# An antibody against the helices and strand edge of a bacterial cyclase

An arginine stands out at this site, sharing a helix with an oppositely charged glutamate beside a largely nonpolar surface. The target is an adenylate/guanylate cyclase domain-containing protein from Alphaproteobacteria, possibly just one domain of it, and the binder is an antibody Fv. All structures and binding effects here come from modelling, and none has been measured.

Target sequence: MIDAKPQRRLAAILAADVVGHSRLMGKDEEGTLAALTSHHVDLIEPCIAEHQGRLVKTTGDGLLVEFASVVDAVRCAVAVQEGMRPRNAEMPEDKQILF

Starting design: VH: QVQLVQSGPEVKKPGASVKVSCKASGYSFTGDGMSWVRQAPGQGLEWLGWINPGNGDTNYAQKFQGRVTMTTDTSTSTASMELRSLRSDDTAVYYCARAIQLTMTIAGADGVGFFDPWGQGTLVTVSS VL: DIQMTQSPVSLSASVGDRVTITCRASQSVGDSLNWYQQKPGRAPKLLIYYAEILNTGGPSRFSGRGSETEFSLTISSLQPEDFATYYCQQAYSYPLTFGQGTKLEIK

Structure prediction before any mutation:
């Protein structure tokens, strides 16, 4: 007997882009790149691993992550977005990084 | 850590206006939306509208169009809601709530949005 | 406007009981449905978002199910602190709307 789960999707794709990436890089390239690297290492990659995601591709201003289910992708995306809140709260508005 | 602290209770007469404020802390104020929801005594929850502090965009429930104005002051991290032409059935507790909306795209998912946290509420009493 | 109808409007149950509260939408809201708990004299508190995801720090005895128009909130083993009113809320389209609430009394 096959037990199909109602919310199951075999591959869910999370796509995220940095809002205003060109403007941030033009204003302070070294600082922006350092901040993005820190967020990737300290927040984004751990969240992906915690929720069983697979990083498919990165670009300078974006990323694509594959998950086995939509629910896992939603959990990960919310965790990343919420994790950015205290990080951005310590920064001037013009240096905040939003996805 | 995220906190929303609202202004104190108000007593108003019919025809007046009221402005309720909501001071946010613990997150980047312009990074999330702010919703306003009210609850009449002994009743359920009613959404009034939402404001994006980052650009000032608003969406008001049709019932309140023309009577409600939502604003923000990013220098003080404060959202405000003004309700004009008050009636006795506007008596309610008014809540602000941080409106989380997922901005990342997930293929095959519906929109993800919710209110977390809520302010403590502000009682507005409208009586003759 | 999408109307959200909860049932029952109120119920009484004993500590340790399994309780289920239902929420029906007048049209499909996909999975964009949230559950809030409100204790007397307090602001609502987010319990469940996106139909089934327990908010951080929420007790594991709470679970959500459903999709489209039919949803439920289940408390697997009722505790004294679960005395509250529960609201569902659709986040699919404006205006955002709540169910009328379900008042849970412990007896």
């Amino acid at each position: 007997m096959i037990d199909a789960k109602p919310q199951r999707r075999l591959a869910a794709i999370l796509a995220a882009d940095v809002v205003g990436h060109s403007r941030l890089m033009g204003k302070d390239e070294e600082g922006t790149l350092a901040a993005l690297t820190s967020h990737h290492v300290d927040l984004i990659e751990p969240c992906i691993a915690e929720h069983q995601g697979r990083l498919v591709k990165t670009t300078g201003d974006g990323l694509l992550v594959e998950f086995a289910s939509v629910v896992d992708a939603v959990r990960c995306a919310v965790a990343v977005q919420e994790g950015m809140r205290p990080r951005n709260a310590e920064m001037p508005e013009d240096k905040q990084i939003l996805f | 850590q995220v906190q929303l602290v609202q202004s104190g209770p108000e007593v108003k007469k019919p025809g007046a206006s009221v402005k309720v404020s909501c001071k946010a802390s613990g997150y980047s104020f312009t990074g999330d939306g702010m919703s306003w929801v009210r609850q009449a005594p002994g009743q359920g929850l009613e959404w009034l509208g939402w404001i994006n502090p980052g650009n000032g965009d608003t969406n008001y429930a049709q019932k309140f169009q023309g009577r409600v104005t939502m604003t923000t002051d990013t220098s003080t991290s404060t959202a405000s809601m003004e309700l004009r032409s008050l009636r006795s059935d506007d008596t309610a507790v008014y809540y602000c709530a941080r409106a989380i909306q997922l901005t990342m795209t997930i293929a095959g998912a519906d929109g993800v949005g919710f209110f977390d946290p809520w302010g403590q509420g502000t009682l507005v009493t409208v009586s003759s | 406007d999408i109307q959200m109808t909860q049932s029952p409007v109120s119920l009484s149950a004993s500590v340790g009981d399994r309780v289920t509260i239902t929420c029906r939408a007048s049209q499909s809201v996909g999975d964009s449905l949230n559950w809030y708990q409100q204790k007397p004299g307090r602001a609502p508190k987010l319990l469940i978002y996106y139909a089934e995801i327990l908010n951080t720090g929420g007790p594991s005895r709470f679970s959500g199910r459903g999709s489209e128009t039919e949803f439920s909130l289940t408390i697997s083993s009722l505790q004294p602190e679960d005395f509250a009113t529960y609201y569902c809320q659709q986040a699919y389209s404006y205006p955002l709307t709540f169910g009328q609430g379900t008042k849970l009394e412990i007896k």

Numbering runs sequentially along each chain. Antibody residues carry VH or VL, and unlabelled residues belong to the target. Each mutant is made from and compared with the incumbent, the best design so far.

## The CDR-H1 edge

The first mutant combines VH S28Y, VH G31F and VL Y50F. VH Ser28 hydrogen-bonds to Gln96, VH Gly31 grazes Arg85, and VL Tyr50 rests on Val70 and Val74. The set is predicted to be tolerated, without gain, so the starting design stays. VH Tyr28 hydrogen-bonds to Glu93 and lies against it and Gln96, VH Phe31 reaches Arg85, Asn88, Gln96 and Leu98, and VL Phe50 keeps both valines. Extra contact at this edge apparently need not improve a design.

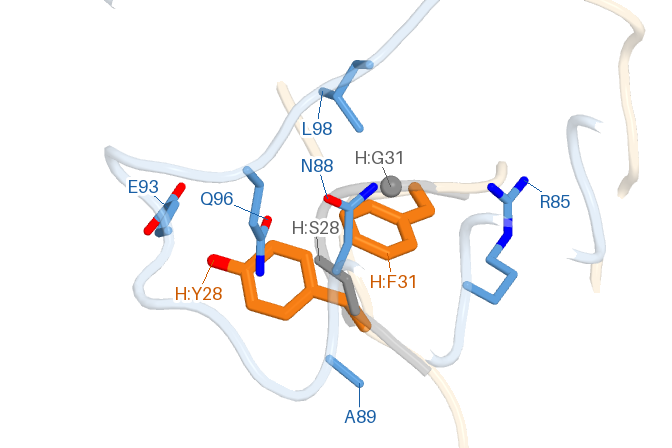
VH G31F and S28Y near Arg85, Asn88, Glu93, Gln96 and Leu98, with old side chains gray, new ones orange and target residues blue. Dashes in these pictures mark polar contacts in a single prediction; the text counts only contacts that most of the models share.

VH S28T alone adds a methyl group to the serine that bonds with Gln96. It is predicted to be tolerated but no better, and is not kept. Threonine makes the same hydrogen bond, as its hydroxyl allows.

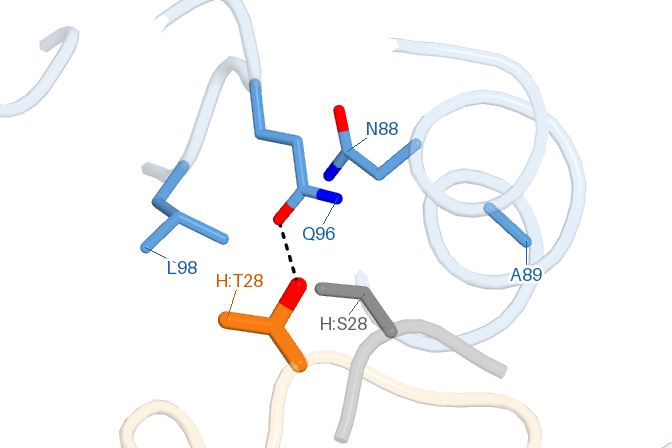
VH S28T beside Asn88, Ala89, Gln96 and Leu98.

## The valine patch and the CDR-H3 tip

VL I53W replaces a CDR-L2 isoleucine nestled against Val71, Val74 and Arg75. The mutation is predicted to be severely damaging. No reliable complex emerges, so new contacts cannot be read. The rigid indole is probably too large for a spot that isoleucine fits closely.

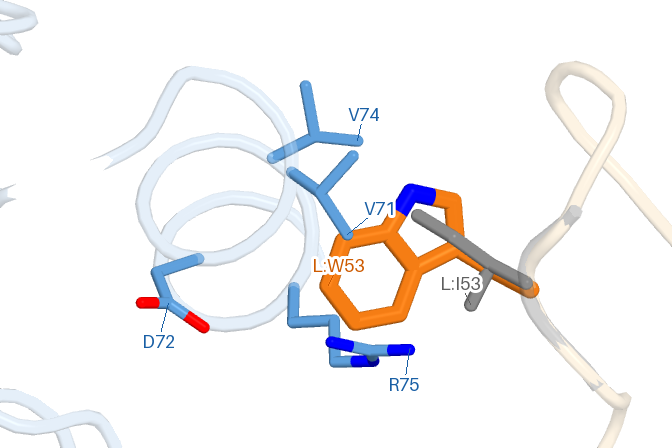
VL I53W, overlaid on the incumbent's pose, near Val71, Asp72, Val74 and Arg75.

Next come VH Y27Q, R98K and V112D. VH Tyr27 brushes Ala89, VH Arg98 forms a salt bridge with Glu82 while lying near Arg85, and VH Val112 contacts Val74. The combination is predicted to be very damaging, leaving the binder's placement uncertain. A carboxylate against nonpolar Val74 is a plausible cause, though lysine may also bridge to Glu82 less well.

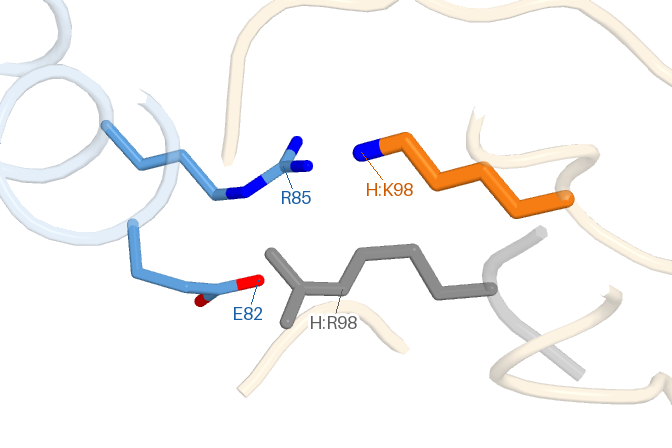
VH R98K with Glu82 and Arg85.

Another mutant carries VH S28T, M104G and T105V. VH Ser28 bonds to Gln96, VH Met104 sits among Leu14, Ala16, Ala77, Val80, Gln81 and Phe99, and VH Thr105 pairs backbone to backbone with Ala15. Heavy damage is predicted, with no dependable pose. Since VH S28T is harmless alone, suspicion falls on the other two, especially the glycine, which would empty a hydrophobic pocket and loosen the loop.

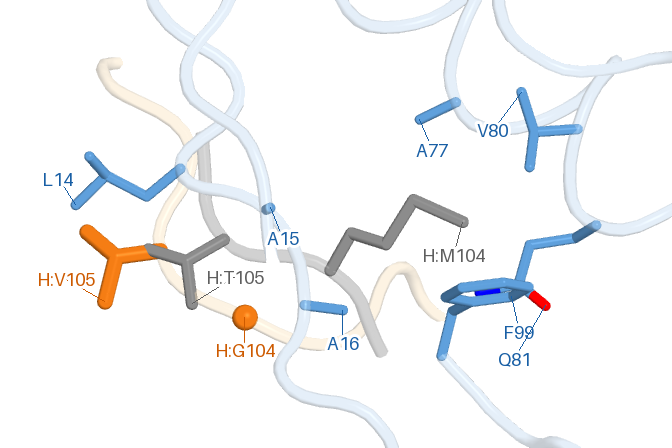
VH M104G and T105V among Leu14, Ala15, Ala16, Ala77, Val80, Gln81 and Phe99.

VH T105S trims a methyl from the residue paired with Ala15. This is predicted to be tolerated, at no advantage, and the incumbent stands. The hydrogen bond survives, presumably because it uses only main-chain atoms.

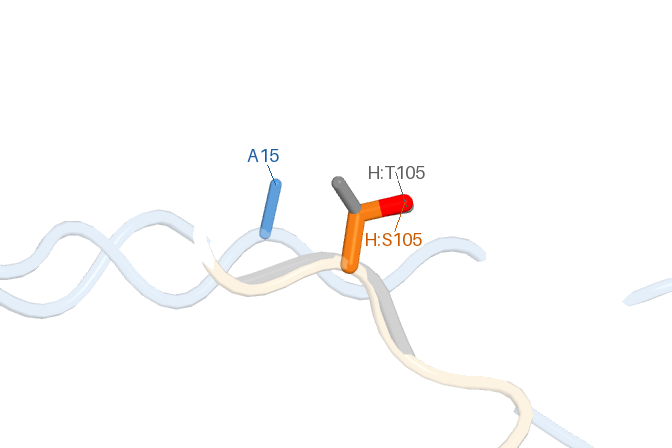
VH T105S opposite Ala15.

VH F114I, VL Y49F and VL Y50V alter three aromatics. VH Phe114 skims Val78, the framework residue VL Tyr49 presses against it, and VL Tyr50 covers Val70 and Val74. Together they are predicted to be strongly damaging, and no convincing pose forms. Phenylalanine at VL position 50 keeps its contacts in the first mutant, so losing the ring may matter more than losing the hydroxyl, but the other mutations could equally be responsible.

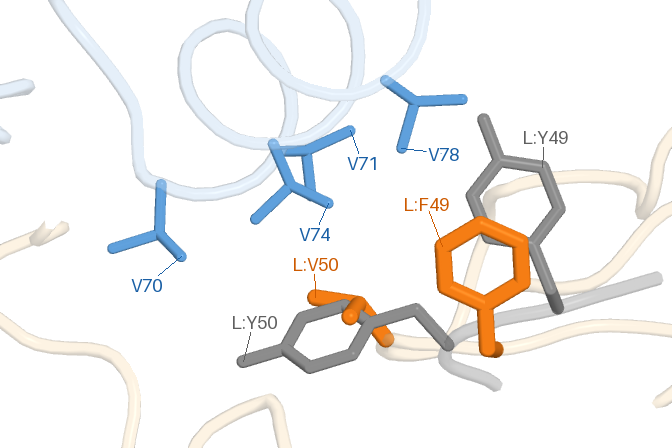
VL Y50V and Y49F facing Val70, Val71, Val74 and Val78.

## The polar patch and the length of CDR-H3

VH Y27F removes the hydroxyl from the tyrosine that lightly touches Ala89. The prediction is a tolerated, neutral change, which is not carried forward. The ring now grazes Arg85, and VH Asp32 is no longer close to the like-charged Glu82. Neither shift seems to count for much.

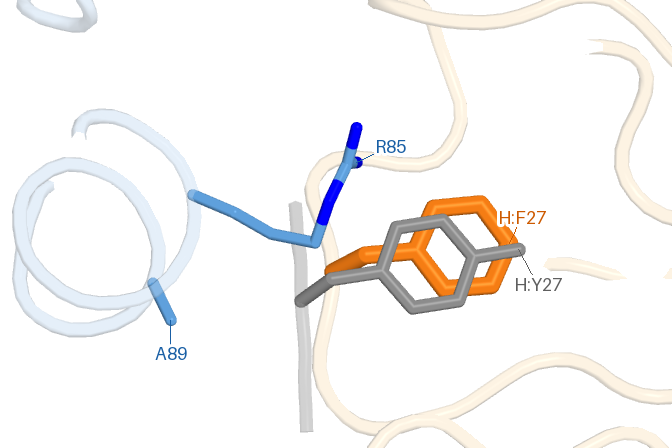
VH Y27F near Arg85 and Ala89.

VH D32Y, R98P and T103I change three polar residues. VH Asp32 forms a salt bridge with Arg85 and VH Arg98 one with Glu82, while VH Thr103 hydrogen-bonds to Gln81 and the backbone of Phe99. The mutant is predicted to be badly damaging to the interaction and has no settled pose. Both salt bridges and the threonine hydroxyl are removed, and proline may distort the loop's base, so no single cause can be assigned.

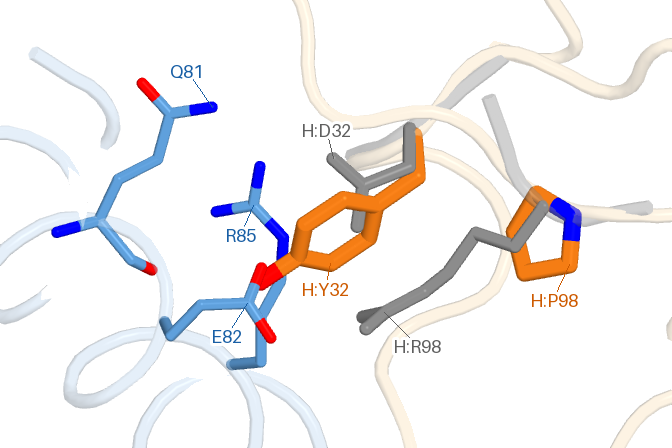
VH D32Y and R98P, overlaid on the incumbent's pose, near Gln81, Glu82 and Arg85.

In VH G26D, L102K and G108V, the original VH Gly26 has no lasting target contact, VH Leu102 lies on Ala77 and Val78, and VH Gly108 just reaches Val70. This trio is predicted to be severely damaging, with no trustworthy complex. Lysine would put a charge on a nonpolar surface, and either glycine may allow a backbone shape that its replacement resists.

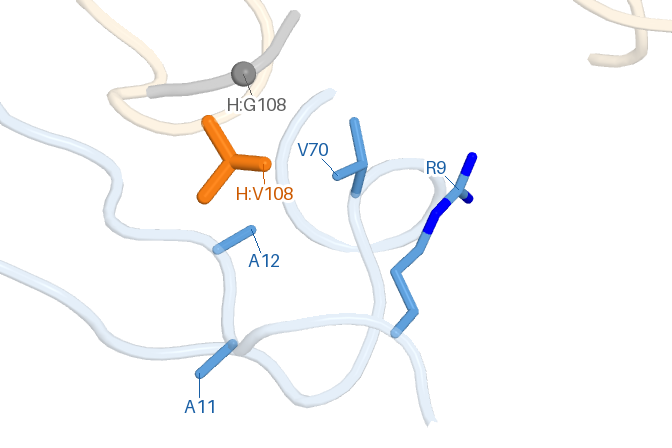
VH G108V near Arg9, Ala11, Ala12 and Val70.

VH M104L, T105W and G108D change the pocket methionine, the threonine paired with Ala15 and the glycine near Val70. Their predicted effect is highly damaging, and the pose is unresolved. Branched leucine may fit the pocket less well than flexible methionine, but the bulky tryptophan or the new charge could also explain the result.

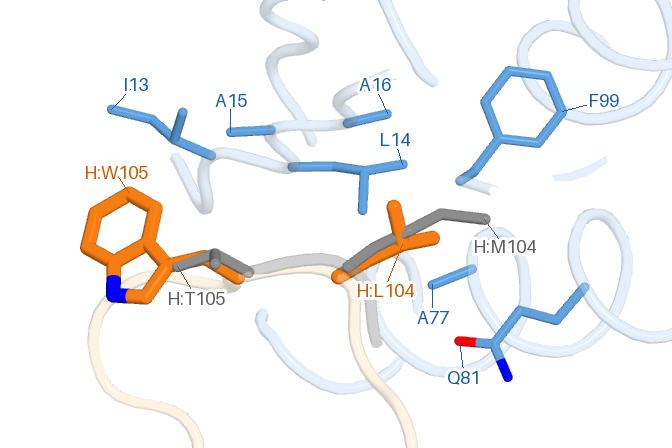
VH M104L and T105W beside Ile13, Leu14, Ala15, Ala16, Ala77, Gln81 and Phe99.

VH Q101N, T105I and V112F affect, respectively, a backbone hydrogen bond to Gln81, the pairing with Ala15 and a contact with Val74. The set is predicted to be very damaging, again without a reliable pose. Phenylalanine may crowd Val74. Valine, tryptophan and isoleucine at VH position 105 all appear in poor mutants while serine is tolerated, suggesting a preference for a small hydroxyl side chain, though none of the three is tested alone.

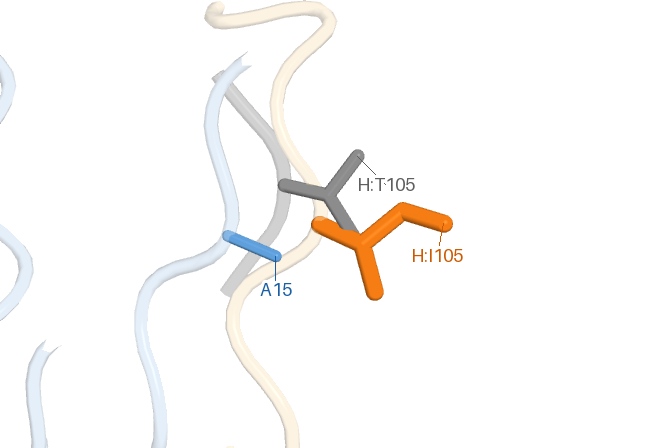
VH T105I opposite Ala15.

## Arg85 and the rim of the interface

VH G31A adds a methyl to the glycine that grazes Arg85. It is predicted to be advantageous, and this mutant becomes the incumbent. VH Ala31 packs against Arg85, and VH Leu102 gains contact with Gln81. The methyl may fill a small gap or steady CDR-H1. More bulk is not evidently better, since the mutant containing VH Phe31 shows no net gain.

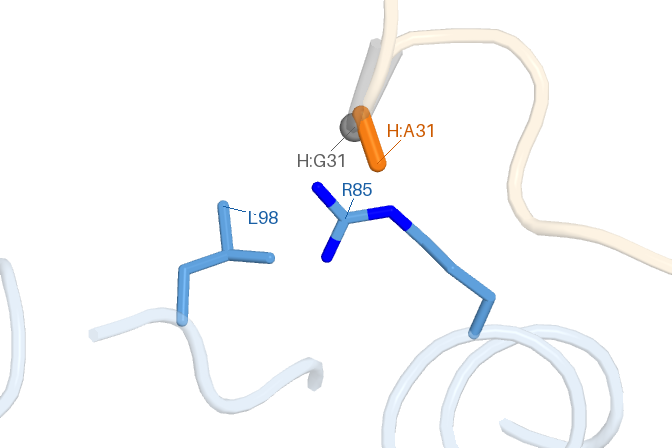
VH G31A beside Arg85 and Leu98.

On that background come VH I100V, VH A107E and VL Y92L. VH Ile100 brushes Gln81 and Glu82, VH Ala107 pairs with the backbone of Ile13, and VL Tyr92 has no steady target contact. The combination is predicted to be advantageous, and all three are kept. Each new residue has the same contacts as its predecessor, while VH Leu102 loses Gln81, so the contacts do not explain the gain.

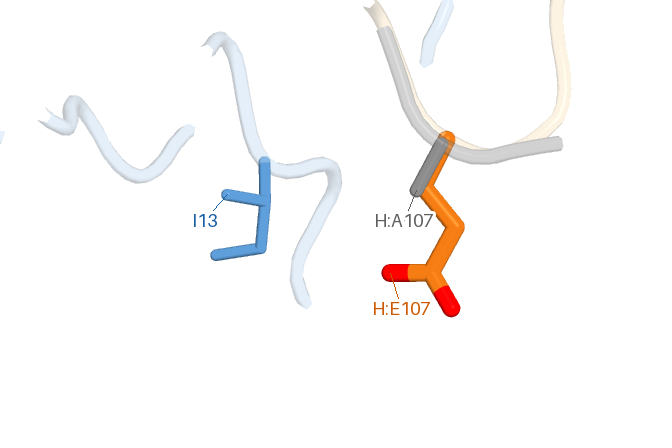
VH A107E opposite Ile13.

The next mutant adds VH S28A, VH G111P and VL Y94F. VH Ser28 bonds to Gln96, and the other two residues make no persistent contact with the target. Modelling rates the set advantageous, making it the incumbent. VH Ala28 gives up the hydrogen bond and rests on Asn88, and VH Leu102 regains Gln81. VH Pro111 and VL Phe94 remain off the target. Proline might stiffen CDR-H3 in a useful shape, but the credit cannot be divided.

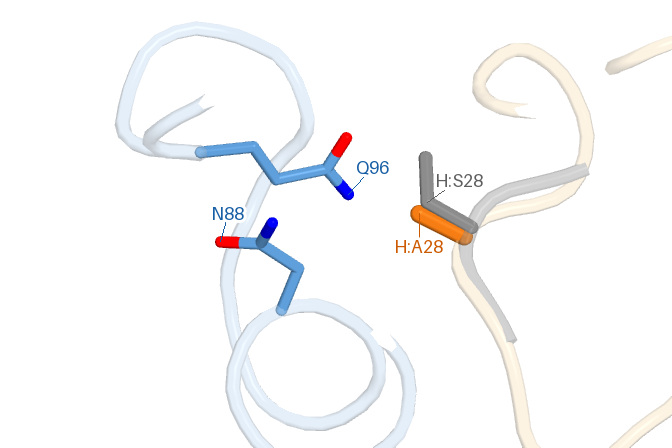
VH S28A near Asn88 and Gln96.

VH D32E, R98A and L102W alter the salt-bridge partners of Arg85 and Glu82 and the leucine on Ala77, Val78 and Gln81. They are predicted to be strongly damaging, so the incumbent stays. VH Glu32 still bridges to Arg85 and VH Trp102 touches the same residues, but VH Ala98 cannot pair with Glu82. Arg85 gains contacts with VH Val2 and VH Asp116 but loses its packing and hydrogen bond with VH Ala31, and VH Gln101 loses its bond to Gln81. The missing salt bridge and rearranged polar contacts probably both contribute.

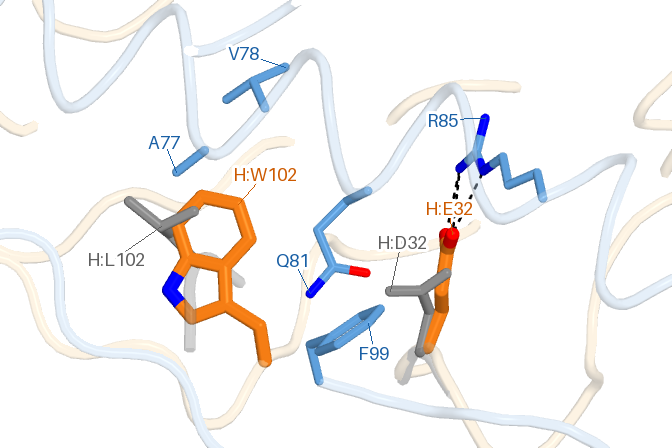
VH L102W and D32E near Ala77, Val78, Gln81, Arg85 and Phe99, with the incumbent overlaid on the mutant's pose.

## The whole interface

The best design carries VH S28A, G31A, I100V, A107E and G111P with VL Y92L and Y94F. It is predicted to be far better than the start, with a confidently modelled interface.

Final design: VH: QVQLVQSGPEVKKPGASVKVSCKASGYAFTADGMSWVRQAPGQGLEWLGWINPGNGDTNYAQKFQGRVTMTTDTSTSTASMELRSLRSDDTAVYYCARAVQLTMTIEGADPVGFFDPWGQGTLVTVSS VL: DIQMTQSPVSLSASVGDRVTITCRASQSVGDSLNWYQQKPGRAPKLLIYYAEILNTGGPSRFSGRGSETEFSLTISSLQPEDFATYYCQQALSFPLTFGQGTKLEIK

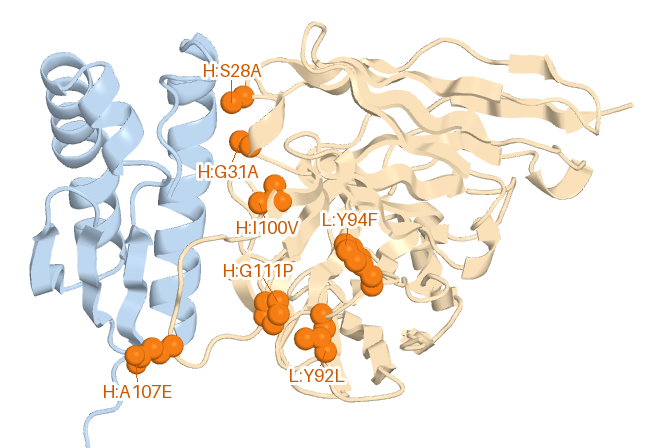
The final complex, with the target pale blue, the binder pale orange and side chains that differ from the start as orange spheres.

The predictions favor a CDR-H3 that pairs with the target's strand at Ile13 and Ala15 through VH positions 107 and 105, with threonine or serine at 105. Nonpolar side chains carry the core: VH Met104 in the pocket by Leu14 and Phe99, and VH Leu102, Ile106 and Val112 along the helix. VL Tyr49, Tyr50 and Ile53 cover the valines from Val70 to Val78. The polar patch is best served by VH Thr103 at Gln81, VH Arg98 at Glu82, and VH Asp32 with a small VH Ala31 at Arg85, whereas the hydrogen bond to Gln96 appears dispensable.

The clearest thing to avoid is tryptophan at VL position 53. On evidence from combined mutations only, the predictions also disfavor emptying the methionine pocket, placing charges on the nonpolar face, removing its aromatic cover and breaking the salt bridge to Glu82.